Reading a Binding Surface: A Minibinder on Glycyl-tRNA Synthetase Subunit Alpha

The surface covered here mixes greasy strand residues with polar and charged loops. It belongs to the target, glycyl-tRNA synthetase subunit alpha from Bacteroidota, and the sequence shown may be one domain of it. The binder is a 92-residue helical minibinder. The structures are modelled, and each binding outcome is an in silico estimate of how good the interface looks; nothing is measured.

Target sequence: MKKIIYLLLLITGSISAQTLHIYGGKDHDVYLGCLNCDNYNSDSVWNEYGKYGNSYNSNSIWNEYGNYGGGYSDTSPWNRYANNPPVIVDKQGNFYGYFTINEYKDKRANFDLALYLYEYYDMIRKDVGEWYKKIFD

Starting design: MSEKNKFLNEKIERLIAAGGKLSKEEREEFRKEARPLMKKYNVTLDDAEEAVDYLRENKGNKTEEEWEKADNFFFGTIVILSSERKKERAAQ

Backbone model:
């Protein structure tokens, strides 16, 4: 767990610091990585050399030309009009909402990290490593 | 009512009755029961959301917190089981 997320847990007391996992595609069965894992984890969206953090990989939310990162893709978090954006769950089976900048999507995820990424995703994908440091260090 | 919807209504009604409070063992038992039926009916997250919306409109004696806890576990279960099925197919 990174300092920011762990600190928020301490402030609020009983909130569990679970790893958060993104699932996309029309059927929400395509794994897109861990949203709050450290940047050496092979599942992490912050691992810029990994399957989910490299902006050229097909399953990366940072790939602006891919199904899961493109601004016009119906399965991307970054399409304001997407009908099938990704979802966030943890390993205990809890649902955290739709991960999307579509403000009209019912059950849209609204925890602090999600809101931060909705604002900065376009800058983040240009330098994933630098933004990991900004958010988690 | 379709067999898919009867299945979904039964499962979400059980979660609501528990008040959204299930032990780790009870969560795993729920998933074990749901897994084959989810495959049989090709259940999607959209299907689950429709079932929950219907039940919320027709059963008004639960708090929003109780509904949210049950809904969130139900939806998360659907996502997890869908991902497992996709991995199984890819391994065949």
């Amino acid at each position: 767990m990174k300092k920011i997320i762990y600190l928020l847990l301490l402030i609020t007391g009983s909130i569990s610091a679970q790893t958060l996992h993104i699932y996309g595609g029309k059927d929400h069965d395509v794994y897109l990585g861990c949203l709050n894992c450290d940047n050496y984890n092979s599942d992490s969206v912050w691992n810029e050399y990994g399957k989910y953090g490299n902006s050229y990989n097909s399953n990366s939310i940072w790939n602006e030309y891919g199904n899961y990162g493109g601004g016009y893709s119906d399965t991307s978090p970054w399409n304001r009009y997407a009908n099938n954006p990704p979802v966030i769950v943890d390993k205990q089976g809890n649902f955290y909402g739709y991960f999307t900048i579509n403000e009209y999507k019912d059950k849209r995820a609204n925890f602090d990290l999600a809101l931060y990424l909705y604002e900065y995703y376009d800058m983040i994908r240009k330098d994933v490593g630098e933004w990991y440091k900004k958010i988690f260090d | 009512m379709s067999e898919k919807n009867k299945f979904l209504n039964e499962k979400i009604e059980r979660l609501i009755a528990a008040g959204g409070k299930l032990s780790k063992e009870e969560r795993e038992e729920f998933r074990k029961e749901a897994r084959p039926l989810m495959k049989k009916y090709n259940v999607t997250l959209d299907d689950a959301e429709e079932a929950v919306d219907y039940l919320r409109e027709n059963k008004g004696n639960k708090t929003e917190e109780e509904w949210e806890k049950a809904d969130n576990f139900f939806f998360g279960t659907i996502v997890i089981l869908s991902s497992e099925r996709k991995k199984e197919r890819a391994a065949q």

On the target, strand residues Tyr23, Val87, Val89 and Tyr98 offer nonpolar and aromatic surface, with Asp29 adding negative charge. Loops supply His28, Gln92, Asn94, Phe95 and Lys107. The binder meets them with three helices. On helix 2, Arg27 and Arg31 hydrogen-bond to target Asn94 and the backbone of target Gln92. On helix 3, Leu45 packs against target His28 and Tyr98, and Glu49 hydrogen-bonds to target Tyr98. On helix 4, Phe75 covers target Phe95 and Lys107, Val79 sits among target Tyr23, Val87 and Val89, and Lys86 forms a salt bridge with target Asp29.

Each step below changes the working design, meaning the best design so far. Try to guess each outcome before reading the result.

1. What happens when a polar residue away from the interface becomes greasy? The mutation is N9L, on helix 1, where Asn9 has no steady contact with the target.
Result: N9L comes out ahead in the prediction and joins the working design. Leu9 does not touch the target either, so the contacts leave the gain unexplained.

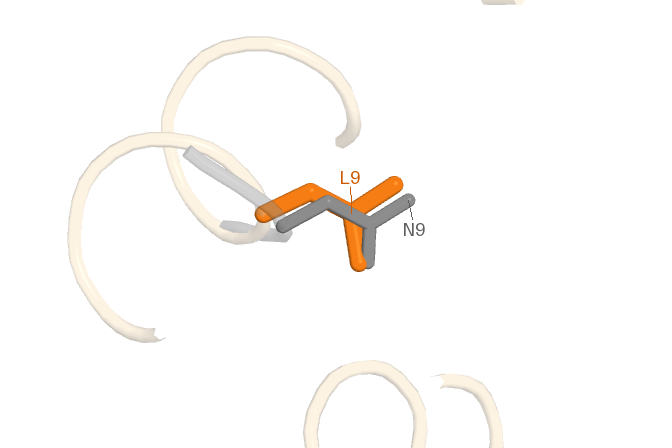
Close-up of N9L, with the old side chain in gray and the new one in orange; target residues would be blue, but none is close enough to be drawn. The close-ups each come from a single predicted structure, whose polar contacts are dashed; some don't hold up in repeat predictions, and the text doesn't count them.

2. Can helices 2 and 4 take three new side chains at once? The mutations are R27Y, V79Q and S83M. Arg27 hydrogen-bonds to target Gln92 in the current model, Val79 packs on target Tyr23, Val87 and Val89, and Ser83 packs on target Tyr23.
Result: Predicted affinity decreases sharply, and the working design stays as it was. The model gives no dependable placement, so new contacts cannot be read. One likely factor is V79Q, which puts a polar group against two target valines.

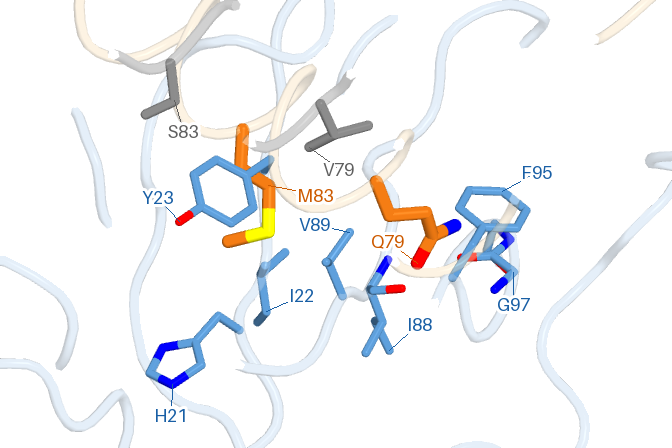
Close-up of V79Q and S83M, laid onto the earlier design's pose, near target Tyr23, Val89 and Tyr98.

3. Do smaller, more polar or more acidic side chains suit this edge? The mutations are R31N, F75Y and S82D. Arg31 hydrogen-bonds to the backbone of target Gln92, Phe75 packs on target Phe95 and Lys107, and Ser82 grazes target Asp27 and Asp29.
Result: The trio is predicted to destabilize the complex strongly, and it is dropped. The new pose is too uncertain to interpret. S82D may contribute, since it brings negative charge towards two target aspartates.

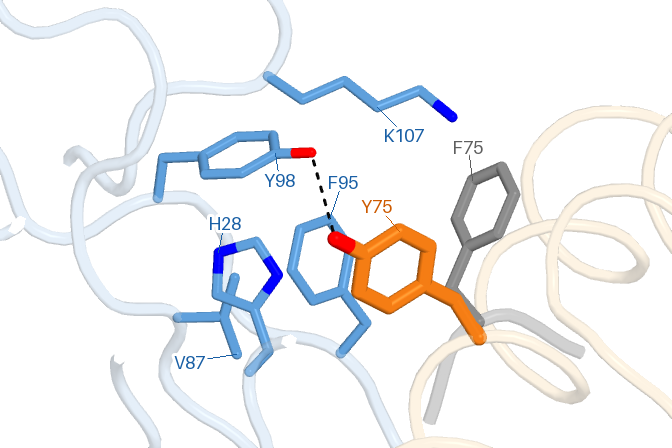
Close-up of F75Y near target His28, Val87, Phe95, Tyr98 and Lys107.

4. Can an arginine be given up on helix 2 and another added on helix 4? The mutations are R31Q, N72R and I80M. Arg31 hydrogen-bonds to the backbone of target Gln92; Asn72 packs on target Phe95 and shares a backbone-to-backbone hydrogen bond with it; Ile80 packs on target Val89.
Result: The predicted effect is negative, though not among the most severe, and the working design is unchanged. Arg72 keeps the backbone bond and adds a side-chain hydrogen bond to the backbone of target Phe95. Gln31, however, only skims target Gln92 and Gly93, and Met80 sits loosely by target Asp90, Lys91 and Gly93. The shorter, uncharged Gln31 losing its hydrogen bond is a plausible cause.

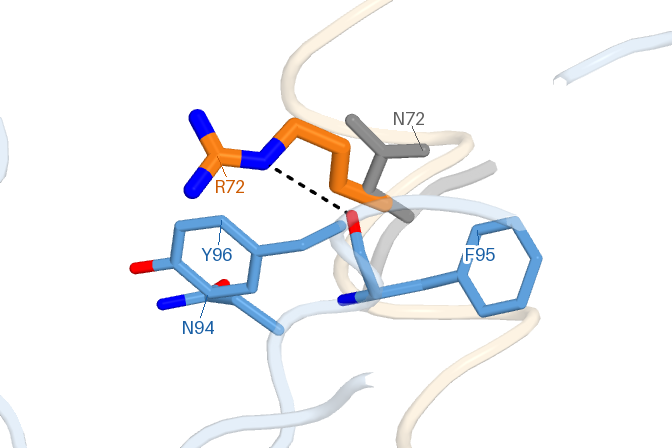
Close-up of N72R near target Asn94, Phe95 and Tyr96.

5. How much polarity does the middle of helix 4 accept? The mutations are T77D, V79Q and I80V. Thr77 lies lightly against target Gly93, Val79 packs on target Tyr23, Val87 and Val89, and Ile80 packs on target Val89.
Result: The combination comes out far behind in the prediction, and nothing is carried forward. No trustworthy contacts emerge. As before, polar Gln79 facing nonpolar target residues is a reasonable suspect, but the step does not isolate it.

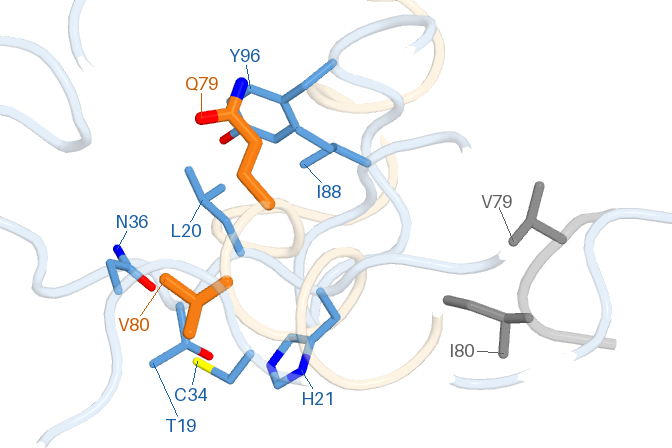
Close-up of V79Q and I80V, laid onto the earlier design's pose, near target Leu20, His21, Ile88 and Tyr96.

6. What is one leucine worth? The single mutation is L45A, on helix 3, where Leu45 packs on target His28.
Result: Predicted affinity decreases by a large margin, and Leu45 stays. The model loses its confident placement of the binder. Because this mutation stands alone, the loss belongs to it; alanine's smaller side chain probably fills too little space.

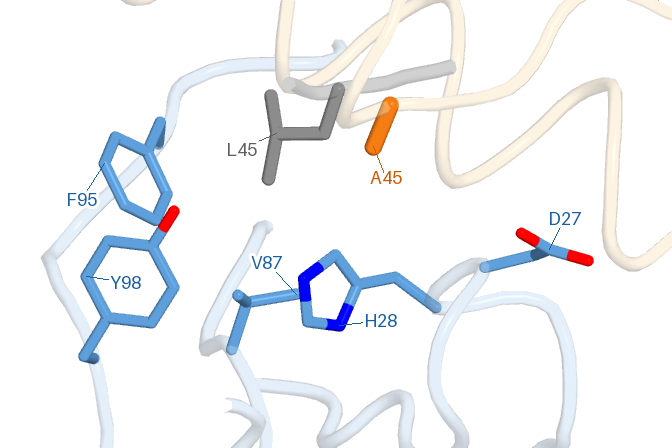
Close-up of L45A near target Asp27, His28, Val87, Phe95 and Tyr98.

7. Can polar groups replace two greasy contacts? The mutations are L45Q, D53S and V79E. Leu45 packs on target His28, Asp53 has no steady target contact, and Val79 packs on target Tyr23, Val87 and Val89.
Result: The predicted effect is strongly negative, and the working design stands. Again the pose is unreliable. A likely contributor is V79E, which sets a charge against nonpolar target surface.

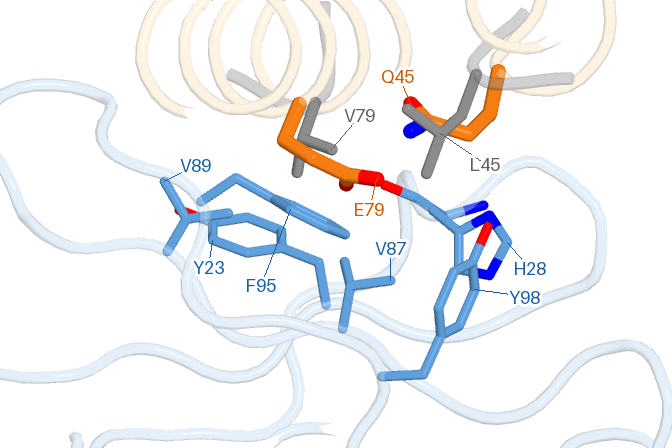
Close-up of V79E and L45Q, laid onto the earlier design's pose, near target Tyr23, His28, Val87, Val89 and Tyr98.

8. Does helix 4 tolerate extra negative charge? The mutations are N72D, S83D and K86E. Asn72 packs on target Phe95 and bonds to it backbone to backbone, Ser83 packs on target Tyr23, and Lys86 packs on target Asp29 and Val30.
Result: The three together are predicted to destabilize the complex severely, so they are set aside. No new contacts can be trusted. K86E may matter most plainly in charge terms: it replaces a positive group near target Asp29 with a negative one.

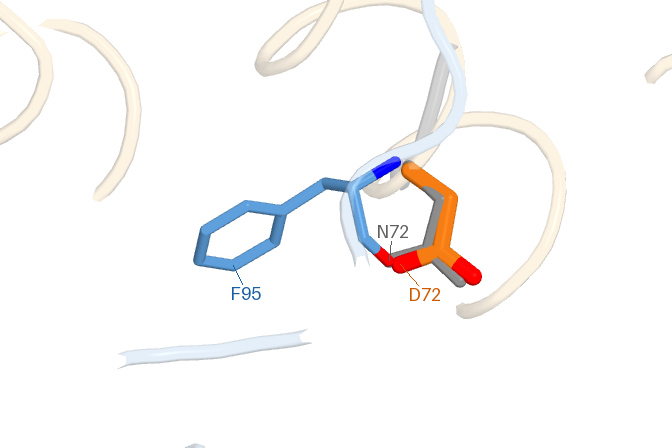
Close-up of N72D near target Phe95.

9. Is there room for a side chain where helix 4 has a glycine? The mutations are F75I, G76N and S83K. Phe75 packs on target Phe95 and Lys107, Gly76 lies close to target Val89, Gly93 and Phe95, and Ser83 packs on target Tyr23.
Result: The set comes out far behind in the prediction and is not kept. The binder's placement becomes unclear. Added bulk at position 76 is one possible reason.

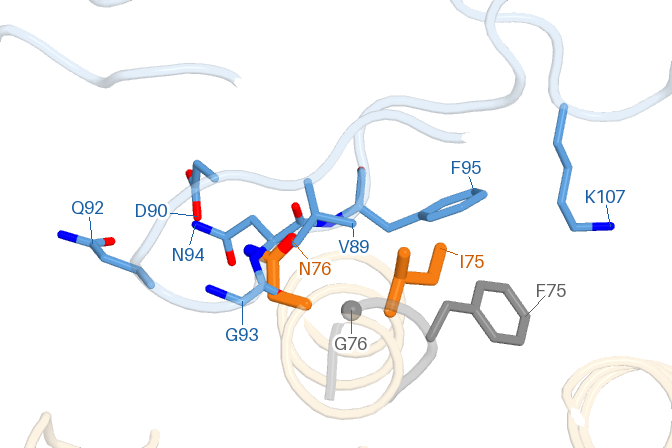
Close-up of G76N and F75I, laid onto the earlier design's pose, near target Val89, Gly93, Asn94, Phe95 and Lys107.

10. What if two side chains shrink while the glycine grows? The mutations are E49S, G76Q and I80A. Glu49 hydrogen-bonds to and packs on target Tyr98, Gly76 lies near target Val89, Gly93 and Phe95, and Ile80 packs on target Val89.
Result: Predicted affinity decreases greatly, and the working design remains. The resulting pose cannot be relied on. Serine is much smaller than glutamate, so weaker contact with target Tyr98 may be part of the cost.

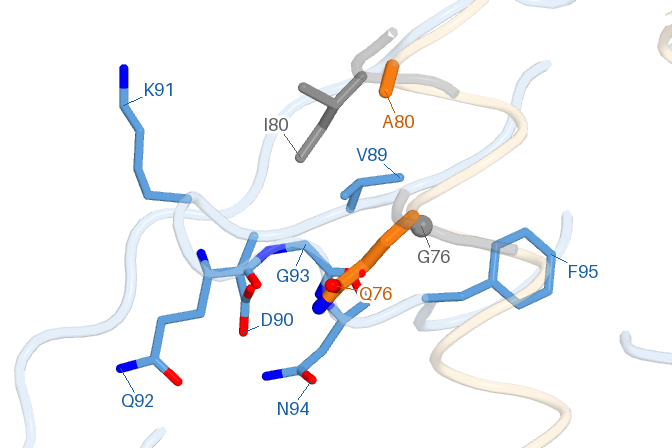
Close-up of G76Q and I80A, laid onto the earlier design's pose, near target Val89, Asp90, Gly93 and Phe95.

11. Can three contact positions on three helices change character together? The mutations are R27M, L45H and N72I. Arg27 hydrogen-bonds to target Gln92, Leu45 packs on target His28, and Asn72 packs on target Phe95 while bonding to it through the backbone.
Result: The predicted effect is negative and large; all three are discarded. The model offers no clear replacement contacts. Methionine cannot replace arginine's charged side-chain hydrogen bond, which may be one source of the loss.

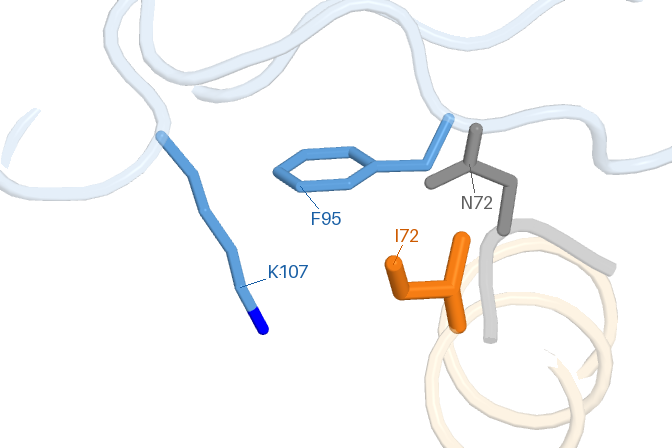
Close-up of N72I near target Phe95 and Lys107.

12. What does a different charge arrangement on helix 4 do? The mutations are N72D, F73L and K86R. Asn72 packs on target Phe95 and bonds to its backbone, Phe73 brushes target Gln92 and Gly93, and Lys86 packs on target Asp29 and Val30.
Result: The trio is predicted to stabilize the complex, and all three mutations enter the working design. Asp72 packs on target Phe95 and forms a salt bridge with target Lys107. Arg86 keeps its packing and forms a salt bridge with target Asp29, while Leu73 stays near target Gly93. Opposite charges pairing at both ends is the likely benefit, though the mutations are not separated.

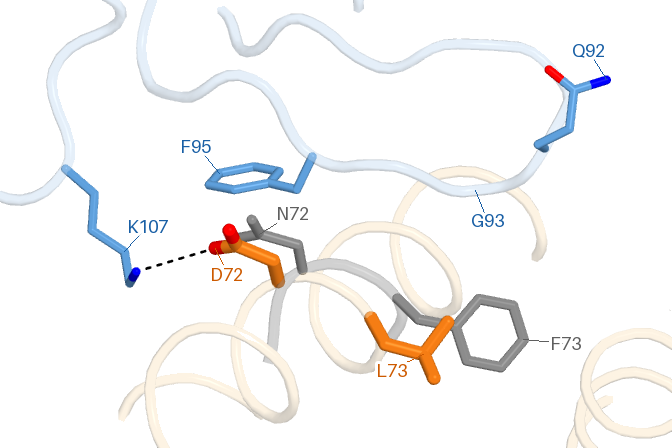
Close-up of N72D and F73L near target Gln92, Gly93, Phe95 and Lys107.

13. Does Glu49 need its long side chain? The single mutation is E49A, on helix 3, where Glu49 hydrogen-bonds to and packs on target Tyr98.
Result: E49A comes out far behind in the prediction, and Glu49 is retained. Ala49 has no steady target contact, and Arg27 also loses a hydrogen bond to target Asn94. Alanine is probably too small to hold this spot.

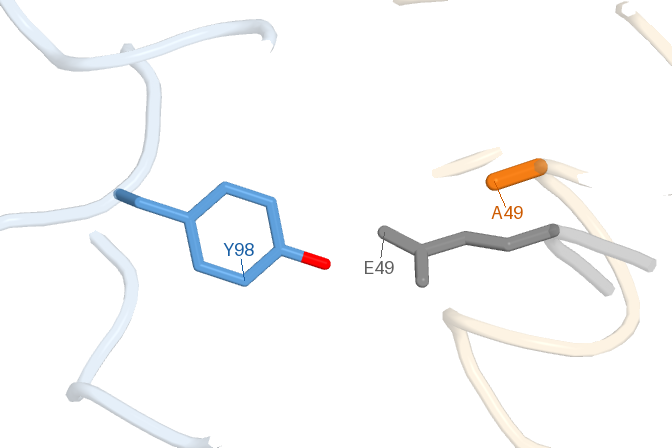
Close-up of E49A near target Tyr98.

14. Can a proline outside the interface be simplified? The single mutation is P36A, on helix 2, where Pro36 has no steady target contact.
Result: Predicted affinity decreases heavily, and Pro36 stays. No confident placement remains, and the contacts do not explain why.

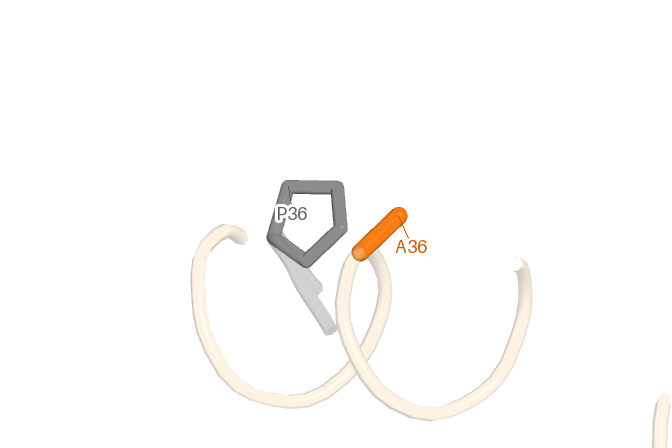
Close-up of P36A, laid onto the earlier design's pose, with no target residue close enough to be drawn.

15. Can helices 3 and 4 change their nonpolar surface together? The mutations are E49V, E68D and F75L. Glu49 hydrogen-bonds to and packs on target Tyr98, Glu68 has no steady target contact, and Phe75 packs on target Phe95 and Lys107.
Result: The predicted effect is positive, and the working design takes on all three. Val49 packs on target Lys107, and Leu75 keeps both of Phe75's contacts. Leu45 now also packs on target Val87. Asp53 gains a salt bridge with target Lys107, despite the like charge of target Asp106 nearby, while Asp72 loses its own. The retained nonpolar contact at position 75 may help, but credit cannot be divided.

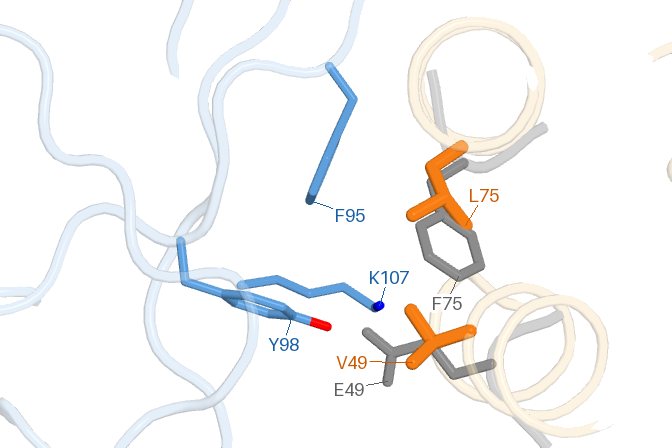
Close-up of F75L and E49V near target Phe95, Tyr98 and Lys107.

16. Does a larger aromatic side chain improve a loose contact? The single mutation is I80Y, on helix 4, where Ile80 only grazes target Asp90, Lys91 and Gly93.
Result: I80Y is predicted to destabilize the complex strongly, so Ile80 remains. Yet Tyr80 packs on target Tyr23, Val89, Asp90 and Gly93 and hydrogen-bonds to the backbone of target Asp90. The added contacts do not explain the loss; more contact is not always better.

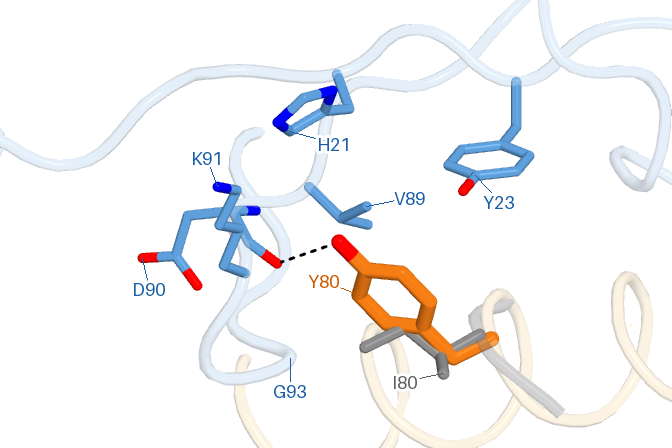
Close-up of I80Y near target His21, Tyr23, Val89, Asp90, Lys91 and Gly93.

17. Can three larger side chains fit around the loops? The mutations are R31F, T44Y and G76K. Arg31 hydrogen-bonds to the backbone of target Gln92, Thr44 touches target Asp27 lightly, and Gly76 lies near target Val89, Gly93, Asn94 and Phe95.
Result: The group comes out far behind in the prediction, and the working design is unchanged. Its pose is not dependable. Phenylalanine lacks arginine's charge and side-chain hydrogen bonding, a possible part of the loss.

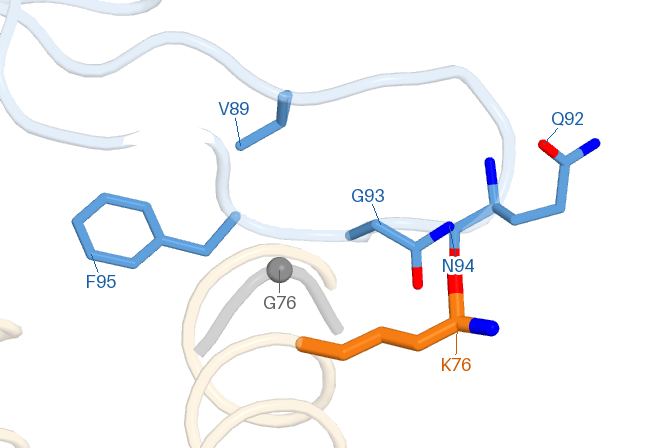
Close-up of G76K near target Val89, Gln92, Gly93, Asn94 and Phe95.

The overall best is the design from step 15, carrying N9L, E49V, E68D, N72D, F73L, F75L and K86R. Its predicted affinity is far better than the starting design's.

Final design: MSEKNKFLLEKIERLIAAGGKLSKEEREEFRKEARPLMKKYNVTLDDAVEAVDYLRENKGNKTEEEWDKADDLFLGTIVILSSERRKERAAQ

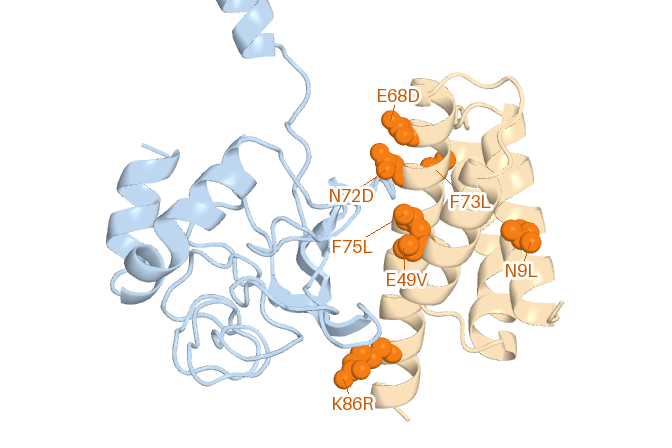
The whole final complex, with the target in pale blue, the binder in pale orange and the side chains that differ from the start as orange spheres.

What does this target want from a binder? The predictions favor a nonpolar core. Leu45 is the clearest case: alanine alone is very costly, and glutamine and histidine appear only in losing groups. Val79 faces target Tyr23, Val87 and Val89, and its polar or charged replacements also fail, always in company. Position 75 accepts leucine within a winning group, while tyrosine and isoleucine occur in losing ones.

Around that core, the predictions favor matched charge and polarity. Keep arginine at 27 and 31, where the final model has both bonding to the backbone of target Gln92. Keep a positive side chain at 86 to face target Asp29. Aspartate at 72 appears in both a winning and a losing group, so its value depends on its companions or remains unresolved.

Position 49 needs more than alanine; valine works in its winning group, so the original hydrogen bond is not essential there. Be wary of side chains at Gly76, of replacing Ser83, and of enlarging Ile80 to tyrosine. Finally, check positions that never touch the target: N9L helps and P36A hurts in the predictions, and the contacts explain neither.